# Reading a Binder Interface on Peptide Deformylase, One Substitution at a Time

The surface at stake is a mixed one. Exposed strand residues offer greasy and positively charged patches, a nearby helix offers polar and acidic groups, and loops add proline, glycine and more charge. It belongs to peptide deformylase from Bacillota, an enzyme that removes the formyl group from the start of newly made bacterial proteins. The binder, a small 76-residue protein, covers this surface with its first two helices.

Target sequence: MAIKIIVKDPDPVLREVCKPVPKITPNIVKLLDDMADTMYDAEGVGLAAPQIGILKRVIVMDCGEEHGGLIELINPEIIELEGEQFGAEGCLSIPGLRGDVKRAARAKVKGLNRDGEEIIVEGTELLARCIQHEVDHLDGILYTDLAETVYRSVDETDEEEA

Starting binder sequence: GRRRRRRRRRREQLEILAEMRARYERNVEITKEKIAALAATMDEDDEDGARIFRKYMRFLAMFQRLIAKANIQMNQ

Computed backbone of the complex, before any changes:
């Protein structure tokens, strides 16, 4: 178990385009473990590897039991987006702020699990929002770039930070 | 009362807008540096380099647009 330091905006690493993982090595499996541990310690619902300084296309999400619990994706690729939702987002790399962001209401993402097997995850509501939020991180996009409004957080909620 | 709450909300909004504008201004400079570095090392036929270059150009345009948006909102 290793809790990593979460990189904060405006650190330039958050604006990098992450590279695909060509091979799932023990180091990649450890990265997944460290990312999940870091996400949970920070009480977030998602984390992307650049948020801990690793420029690889790896994300973890846990939007609750109703969304399937912990989801780990290597080389994620969104393959379907449908509908619209509008709601608040926060980011572990932008503490103290929240913003209202329009996202697709449904998102389907494919990627590899830790065993190298292709999986497809379909999400709605919070999970759909989280999928889009975390994949954006891999391309150097922050939610504040997309938000209609940004405001200071009075109370933080674990479900809305990634 | 009500006038004071509106002034406080506006002050907070201006502080956030100024902070974000400063972050985008810094991102513009960083992106320009990345574009220059890529151009110095990129071969004419480097398709991956060209793709990354276009992405950096899109970032630059985005950050400049967000700076302009913040300026407009701060003048409201």

In the starting model, the binder's Ile16, Met20 and Tyr24 run along the target's Leu97, Val150 and Thr144 to Asp145 region. Arg23 and Lys34 pair with the target's Asp9 and Glu16. From the second helix, Lys55, Phe59, Met62, Phe63 and Leu66 reach Val17, Arg15 and the stretch from Asp139 to Asp145.

Everything here is computed, not measured: structures came from a prediction model, and each effect from comparing its interface scores between designs. Whether any of these designs binds in reality is unknown.

## 1. Histidine in place of Tyr24

Tyr24, on the binder's first helix, hydrogen-bonded to the target's Asp145 and to the backbone of Thr144. Predicted affinity for the histidine variant went down, and by a wide margin, so the starting design remained the best design so far. Histidine kept only a light touch on Asp145. Binder Tyr56 gained a hydrogen bond to Glu16, but Ile16 lost Leu97 and Arg23 lost Pro10. The missing hydrogen bonds at position 24 probably account for part of the drop.

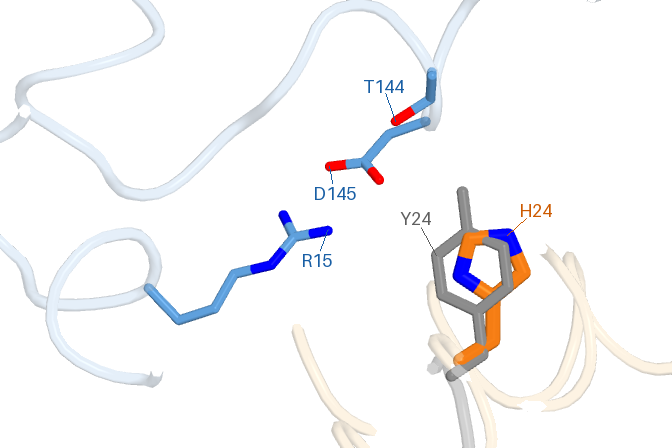
Histidine in place of binder Tyr24, near target Arg15, Thr144 and Asp145; the old side chain is gray, the new one orange and the target's residues blue. Dashes in these pictures mark polar contacts in a single prediction; a bond that most other predictions lack is treated as absent in the text.

## 2. Phenylalanine in place of Arg23

Arg23, also on the first helix, formed a salt bridge with the target's Asp9 and packed against Asp9 and Pro10. I'd call phenylalanine here a clear loser for binding the target, as far as the model can predict, and it was not kept. The new side chain could not be placed with confidence. A likely reason is charge: phenylalanine has none to offer Asp9.

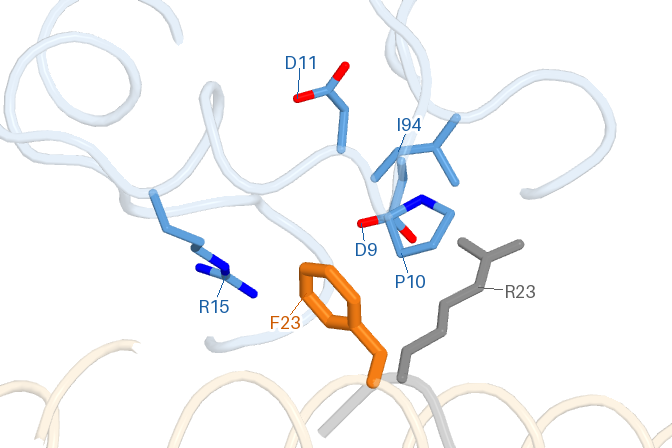
Phenylalanine in place of binder Arg23, with target Asp9, Pro10, Asp11, Arg15 and Ile94.

## 3. Glutamine in place of Phe63

Phe63, on the second helix, packed against the target's Arg15. With glutamine there, the binder was predicted to rank below the best design so far, which stayed unchanged. Glutamine made only slight contact with Arg15 and Asp145. Nearby, Phe59 shifted from Gly140 to Arg15, Tyr56 packed on Val17, and Arg26 hydrogen-bonded to the backbone of Pro10, while Tyr24 lost its bond to Asp145 and Ile16 lost Leu97. Glutamine's smaller, polar side chain probably covers Arg15 less well than the aromatic ring did.

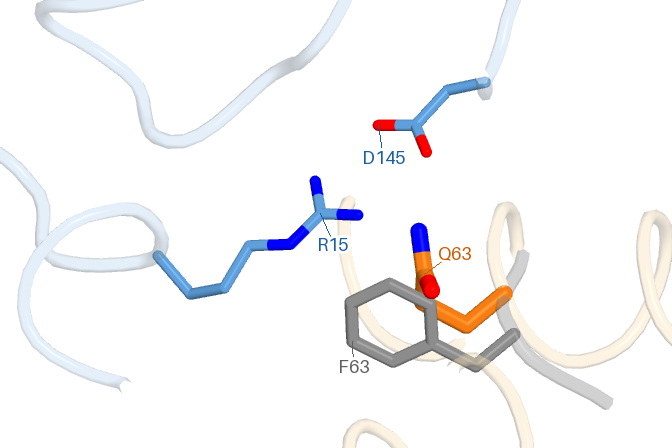
Glutamine in place of binder Phe63, with target Arg15 and Asp145.

## 4. Glutamine in place of Met62

Met62, next door on the second helix, packed against the target's Ile141 and Asp145. Predicted binding after the glutamine substitution was reduced, tentatively, and the design was set aside. Glutamine only grazed Asp145. Phe59 lost its packing on Gly140 and Ile141, and Lys55 lost its salt bridge with Asp139. A polar side chain is likely a poorer partner for greasy Ile141.

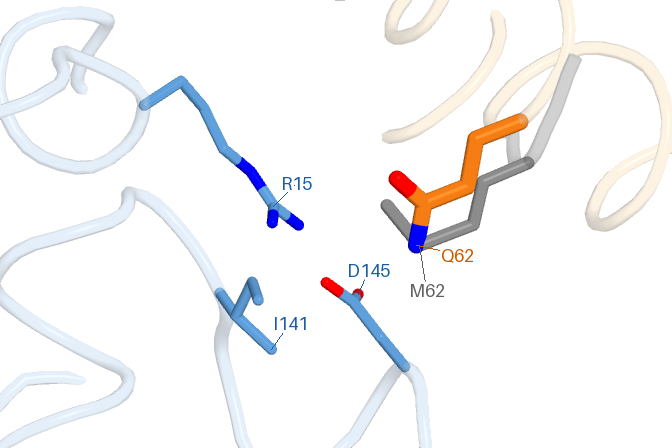
Glutamine in place of binder Met62, with target Arg15, Ile141 and Asp145.

## 5. Valine in place of Ile16

Ile16, on the first helix, packed against the target's Leu97, Val150, Tyr151 and Arg152. The valine form of the binder was predicted to grip the target more tightly, and it became the best design so far. Valine kept Leu97, Val150 and Arg152 but let go of Tyr151. Tyr24 added a hydrogen bond to the backbone of Asp145, while Lys55 lost its salt bridge with Asp139. Perhaps the smaller greasy side chain simply fits this spot better.

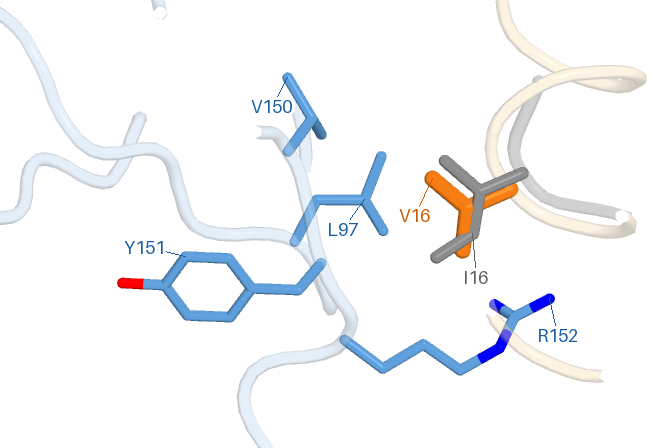
Valine in place of binder Ile16, with target Leu97, Val150, Tyr151 and Arg152.

## 6. Tryptophan in place of Tyr24

By now Tyr24 hydrogen-bonded to Asp145 and to the backbones of both Thr144 and Asp145. Logged: tryptophan in place of Tyr24, predicted affinity for the target worsened. The valine design carried on. Tryptophan kept the bond to Asp145 but neither backbone bond, and Lys69 lost its own to the backbone of Ala147. As with histidine, fewer hydrogen bonds may be the cost.

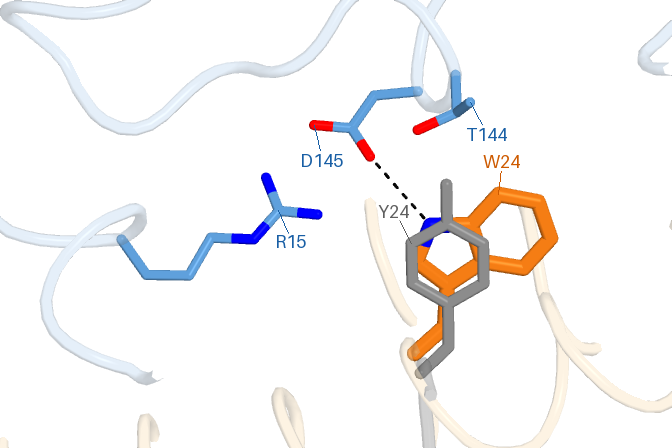
Tryptophan in place of binder Tyr24, with target Arg15, Thr144 and Asp145.

## 7. Serine in place of Asn27

Asn27, one turn further along the first helix, made only slight contact with the target's Arg15. Predicted affinity for the serine variant went down, and the substitution was dropped. Serine had no steady contact with the target at all. The original touch was so light that the contacts hardly explain the loss.

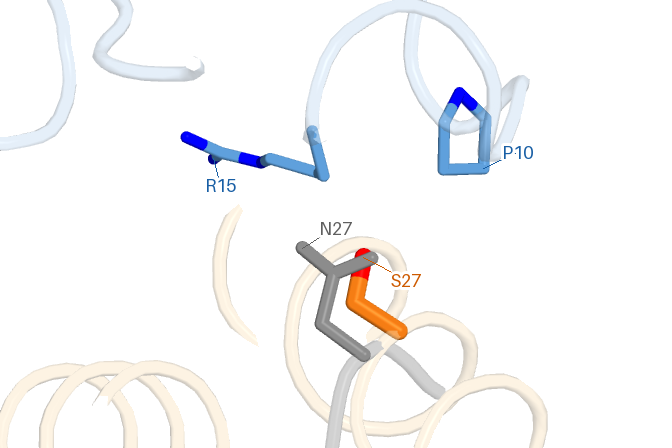
Serine in place of binder Asn27, with target Pro10 and Arg15.

## 8. Leucine in place of Val16

Val16, itself a replacement carried forward from step 5, packed against Leu97, Val150 and Arg152. I'd call leucine a loser for binding the target, with a large predicted drop, so valine stayed. Oddly, leucine kept all three contacts and regained Tyr151. What disappeared was Tyr24's bond to the backbone of Asp145. The larger side chain may crowd this spot, which would agree with valine outranking isoleucine.

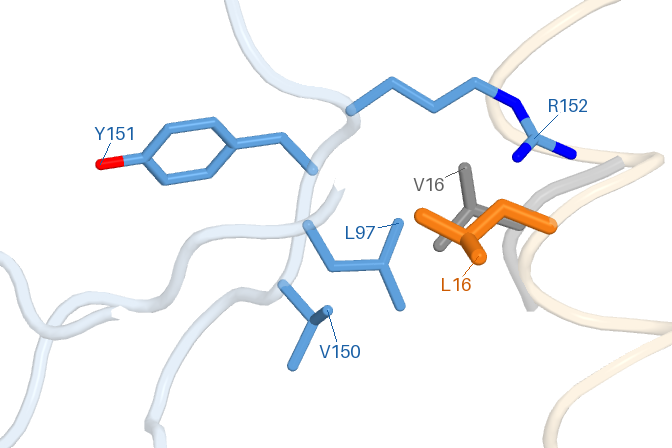
Leucine in place of binder Val16, with target Leu97, Val150, Tyr151 and Arg152.

## 9. Leucine in place of Arg26

Arg26, on the first helix, packed against the target's Pro10 without any salt bridge. With leucine, the binder was predicted to rank above the best design so far, and it took that place. Leucine packed on the same proline. A greasy side chain is probably a more natural partner for proline than a charged one.

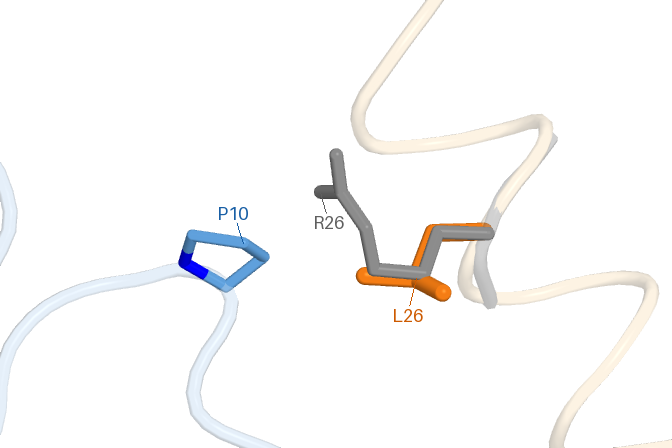
Leucine in place of binder Arg26, with target Pro10.

## 10. Methionine in place of Arg23, alanine in place of Val28, asparagine in place of Leu66

Arg23 held Asp9 by a salt bridge and packed on Pro10, Leu66 packed on Asp145, and Val28 had no steady contact. Predicted binding after this trio was reduced, tentatively in its cause but steeply in size, and none of it was kept. Methionine still packed on Asp9 and Pro10, without the salt bridge. Asparagine brushed Thr144 and Asp145, alanine touched nothing steadily, Phe59 lost Ile141, and Lys55 gained a salt bridge with Glu16. The lost charge pair may have contributed, but the three cannot be separated.

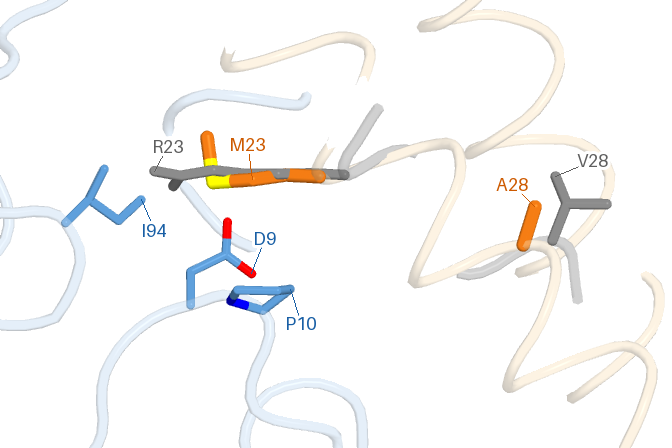
Methionine in place of binder Arg23 and alanine in place of Val28, with target Asp9, Pro10 and Ile94.

## 11. Glutamine in place of Arg23, methionine in place of Lys55, serine in place of Phe59

Arg23 had the same contacts as before, Lys55 packed on the target's Val17, and Phe59 packed on Gly140 and Ile141. This triple form was predicted to grip the target far less tightly, leaving the best design so far in place. None of the three new side chains settled into a confident position. Losing a charge pair and an aromatic side chain together probably hurt, though no single substitution can take the blame.

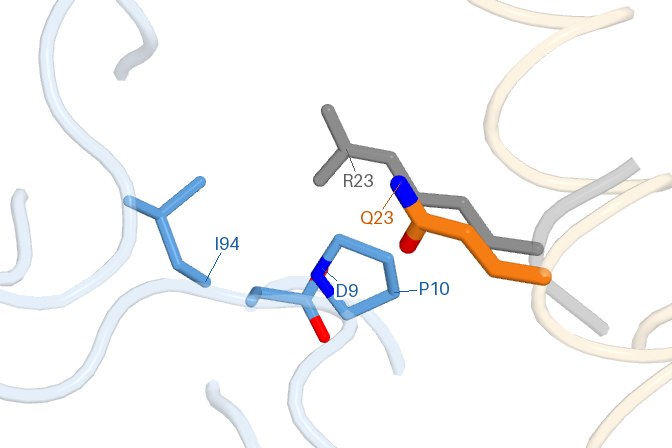
Glutamine in place of binder Arg23, with target Asp9, Pro10 and Ile94.

## 12. Histidine in place of Gln13, lysine in place of Glu15, glutamate in place of Gln73

Gln13 hydrogen-bonded to the backbone of the target's Val150, while Glu15 and Gln73 lightly touched Arg152 and Glu148. Logged: all three together, predicted affinity for the target maintained, with no change to the design carried forward. Histidine only grazed Val150, lysine still grazed Arg152, and glutamate had no steady contact. Lys69 also lost its bond to the backbone of Ala147. These contacts were mostly light, so the predicted grip probably depends little on them.

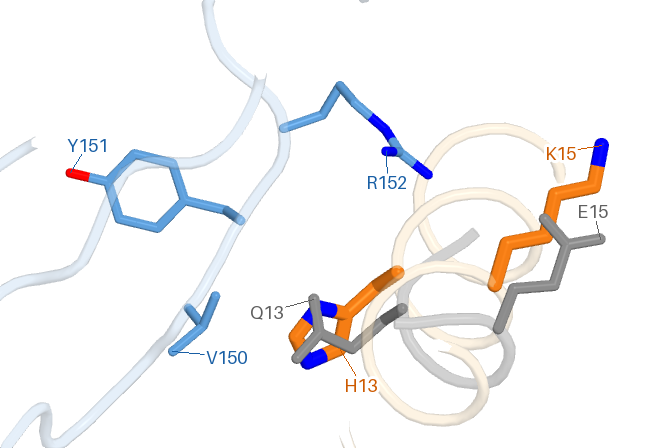
Histidine in place of binder Gln13 and lysine in place of Glu15, with target Val150, Tyr151 and Arg152.

## 13. Serine in place of Asn27, again

This substitution returned, now with leucine at position 26. Asn27 still made slight contact with Arg15. Predicted affinity for the serine variant went down, and asparagine stayed. This time serine kept a similar light touch on Arg15, so the contacts do not explain the result.

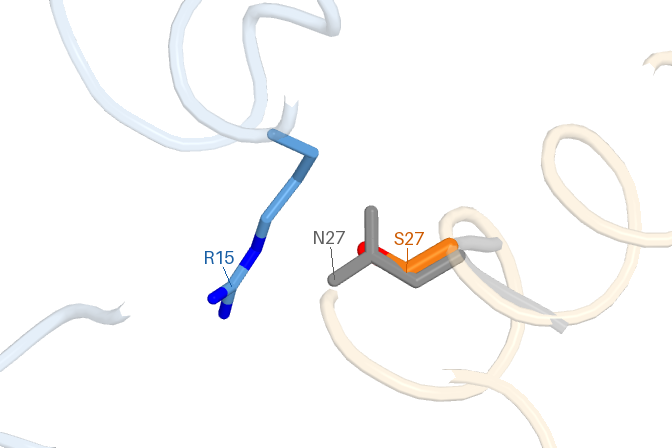
Serine in place of binder Asn27, with target Arg15.

## 14. Leucine in place of Met20, tryptophan in place of Tyr24, leucine in place of Phe59

Met20 packed on the target's Thr144 and Val150, Tyr24 held its three hydrogen bonds around Thr144 and Asp145, and Phe59 packed on Gly140 and Ile141. I'd call this combination a winner for binding the target, in prediction, and all three were carried forward. Leu20 kept both of its contacts, Trp24 kept only the bond to Asp145, and Leu59 kept only Gly140. Asn27 now packed on Arg15 and Lys34 on Glu16. Against that, Leu26 lost Pro10, Lys69 lost Ala147, and Lys55 came near the like-charged Arg57. The contacts do not settle why the trio did well, and tryptophan alone had fared worse in step 6.

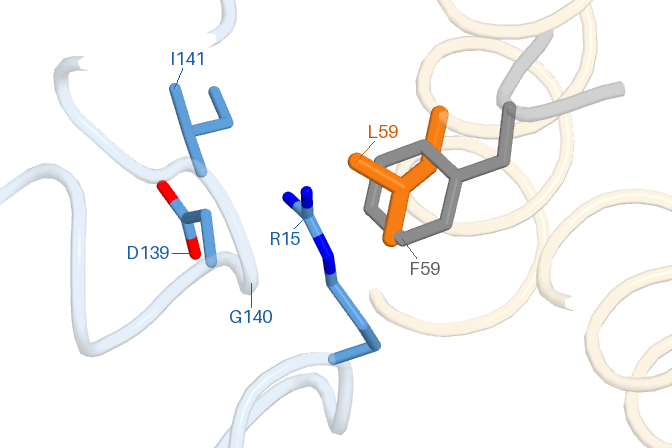
Leucine in place of binder Phe59, with target Arg15, Asp139, Gly140 and Ile141.

## 15. Phenylalanine in place of Ile30

Ile30, on the first helix, lightly touched the target's Pro12. With phenylalanine, the binder was predicted to rank alongside the best design so far, which was kept. The ring packed on Pro12, Arg15 and Glu16, but Lys34 lost its packing on Glu16. The larger side chain's gain may have been offset by that loss.

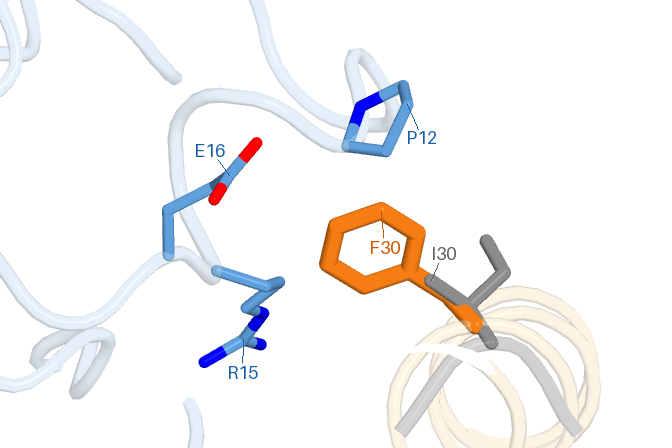
Phenylalanine in place of binder Ile30, with target Pro12, Arg15 and Glu16.

## 16. Phenylalanine in place of Ile30, aspartate in place of Glu44, glutamate in place of Asn71

Ile30 was as before, and neither Glu44 nor Asn71 had steady contact with the target. Predicted binding after the three substitutions was unchanged, tentatively, and the design carried forward stayed the same. Phenylalanine made the same new contacts, at the same cost to Lys34, and the other two still touched nothing steadily. Same-charge aspartate and newly charged glutamate probably sit too far from the interface to matter much.

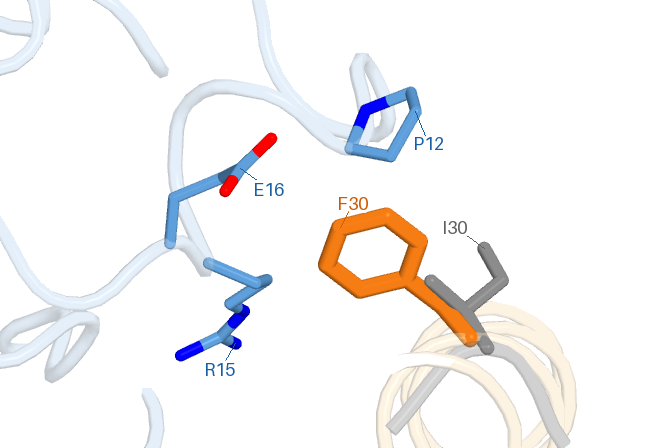
Phenylalanine in place of binder Ile30, with target Pro12, Arg15 and Glu16.

## 17. Lysine in place of Glu19, leucine in place of Arg23, phenylalanine in place of Ile52

Glu19 formed a salt bridge with the target's Arg152, Arg23 one with Asp9, and Ile52 packed on Val17 and Lys19. This form was predicted to grip the target just as tightly, and it was not carried forward. Lys19 had no steady contact, Leu23 packed on Pro10 alone, and Phe52 held both of Ile52's contacts. Lys34 lost its packing on Glu16. Two salt bridges vanished without a predicted penalty, which the contacts do not explain; one change may have masked another.

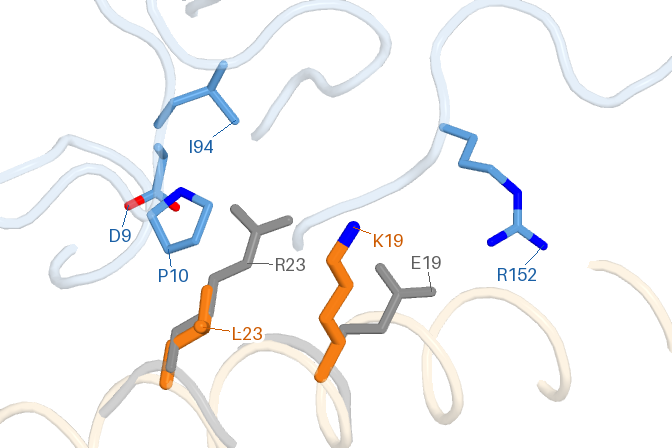
Leucine in place of binder Arg23 and lysine in place of Glu19, with target Asp9, Pro10, Ile94 and Arg152.

## The final design

The overall best was the design from step 14, carrying Val16, Leu20, Trp24, Leu26 and Leu59. It was predicted to bind far better than the start.

Final binder sequence: GRRRRRRRRRREQLEVLAELRARWELNVEITKEKIAALAATMDEDDEDGARIFRKYMRLLAMFQRLIAKANIQMNQ

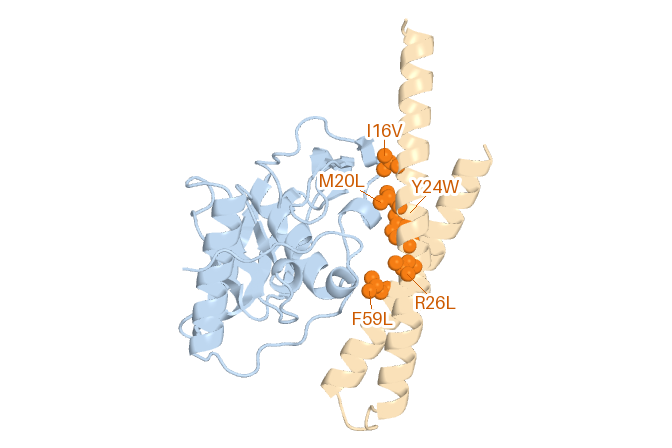
The whole final complex, with the target pale blue, the binder pale orange and the side chains that differ from the start as orange spheres.

## What this target wants from a binder

On the first helix, the predictions favor a compact greasy residue at position 16, facing Leu97 and Val150: valine outranked both isoleucine and leucine. Position 20 accepts leucine against Thr144 and Val150, though only as part of a trio. Position 24 should keep a hydrogen bond to Asp145. Histidine did badly there, and tryptophan lost to tyrosine alone yet belongs to the best combination.

Position 23 is best kept as arginine, opposite Asp9. Phenylalanine alone was strongly disfavored, and methionine and glutamine appeared in failing trios, but leucine sat in a trio that held even, so the need for charge is not absolute. Leucine at 26 suits Pro10 better than arginine did, and asparagine at 27 is worth keeping over serine.

On the second helix, the predictions favor methionine at 62 and phenylalanine at 63 over polar glutamine. Position 59 seems to want something greasy: leucine was in a winning trio and serine in a losing one. Lysine at 55, near Asp139, and leucine at 66, by Asp145, look sensible to keep, though both were tested only in company.

The main thing to avoid is placing small or polar side chains where greasy ones pack. Counting contacts is also a poor guide: leucine at 16 and phenylalanine at 30 both gained them without any predicted benefit.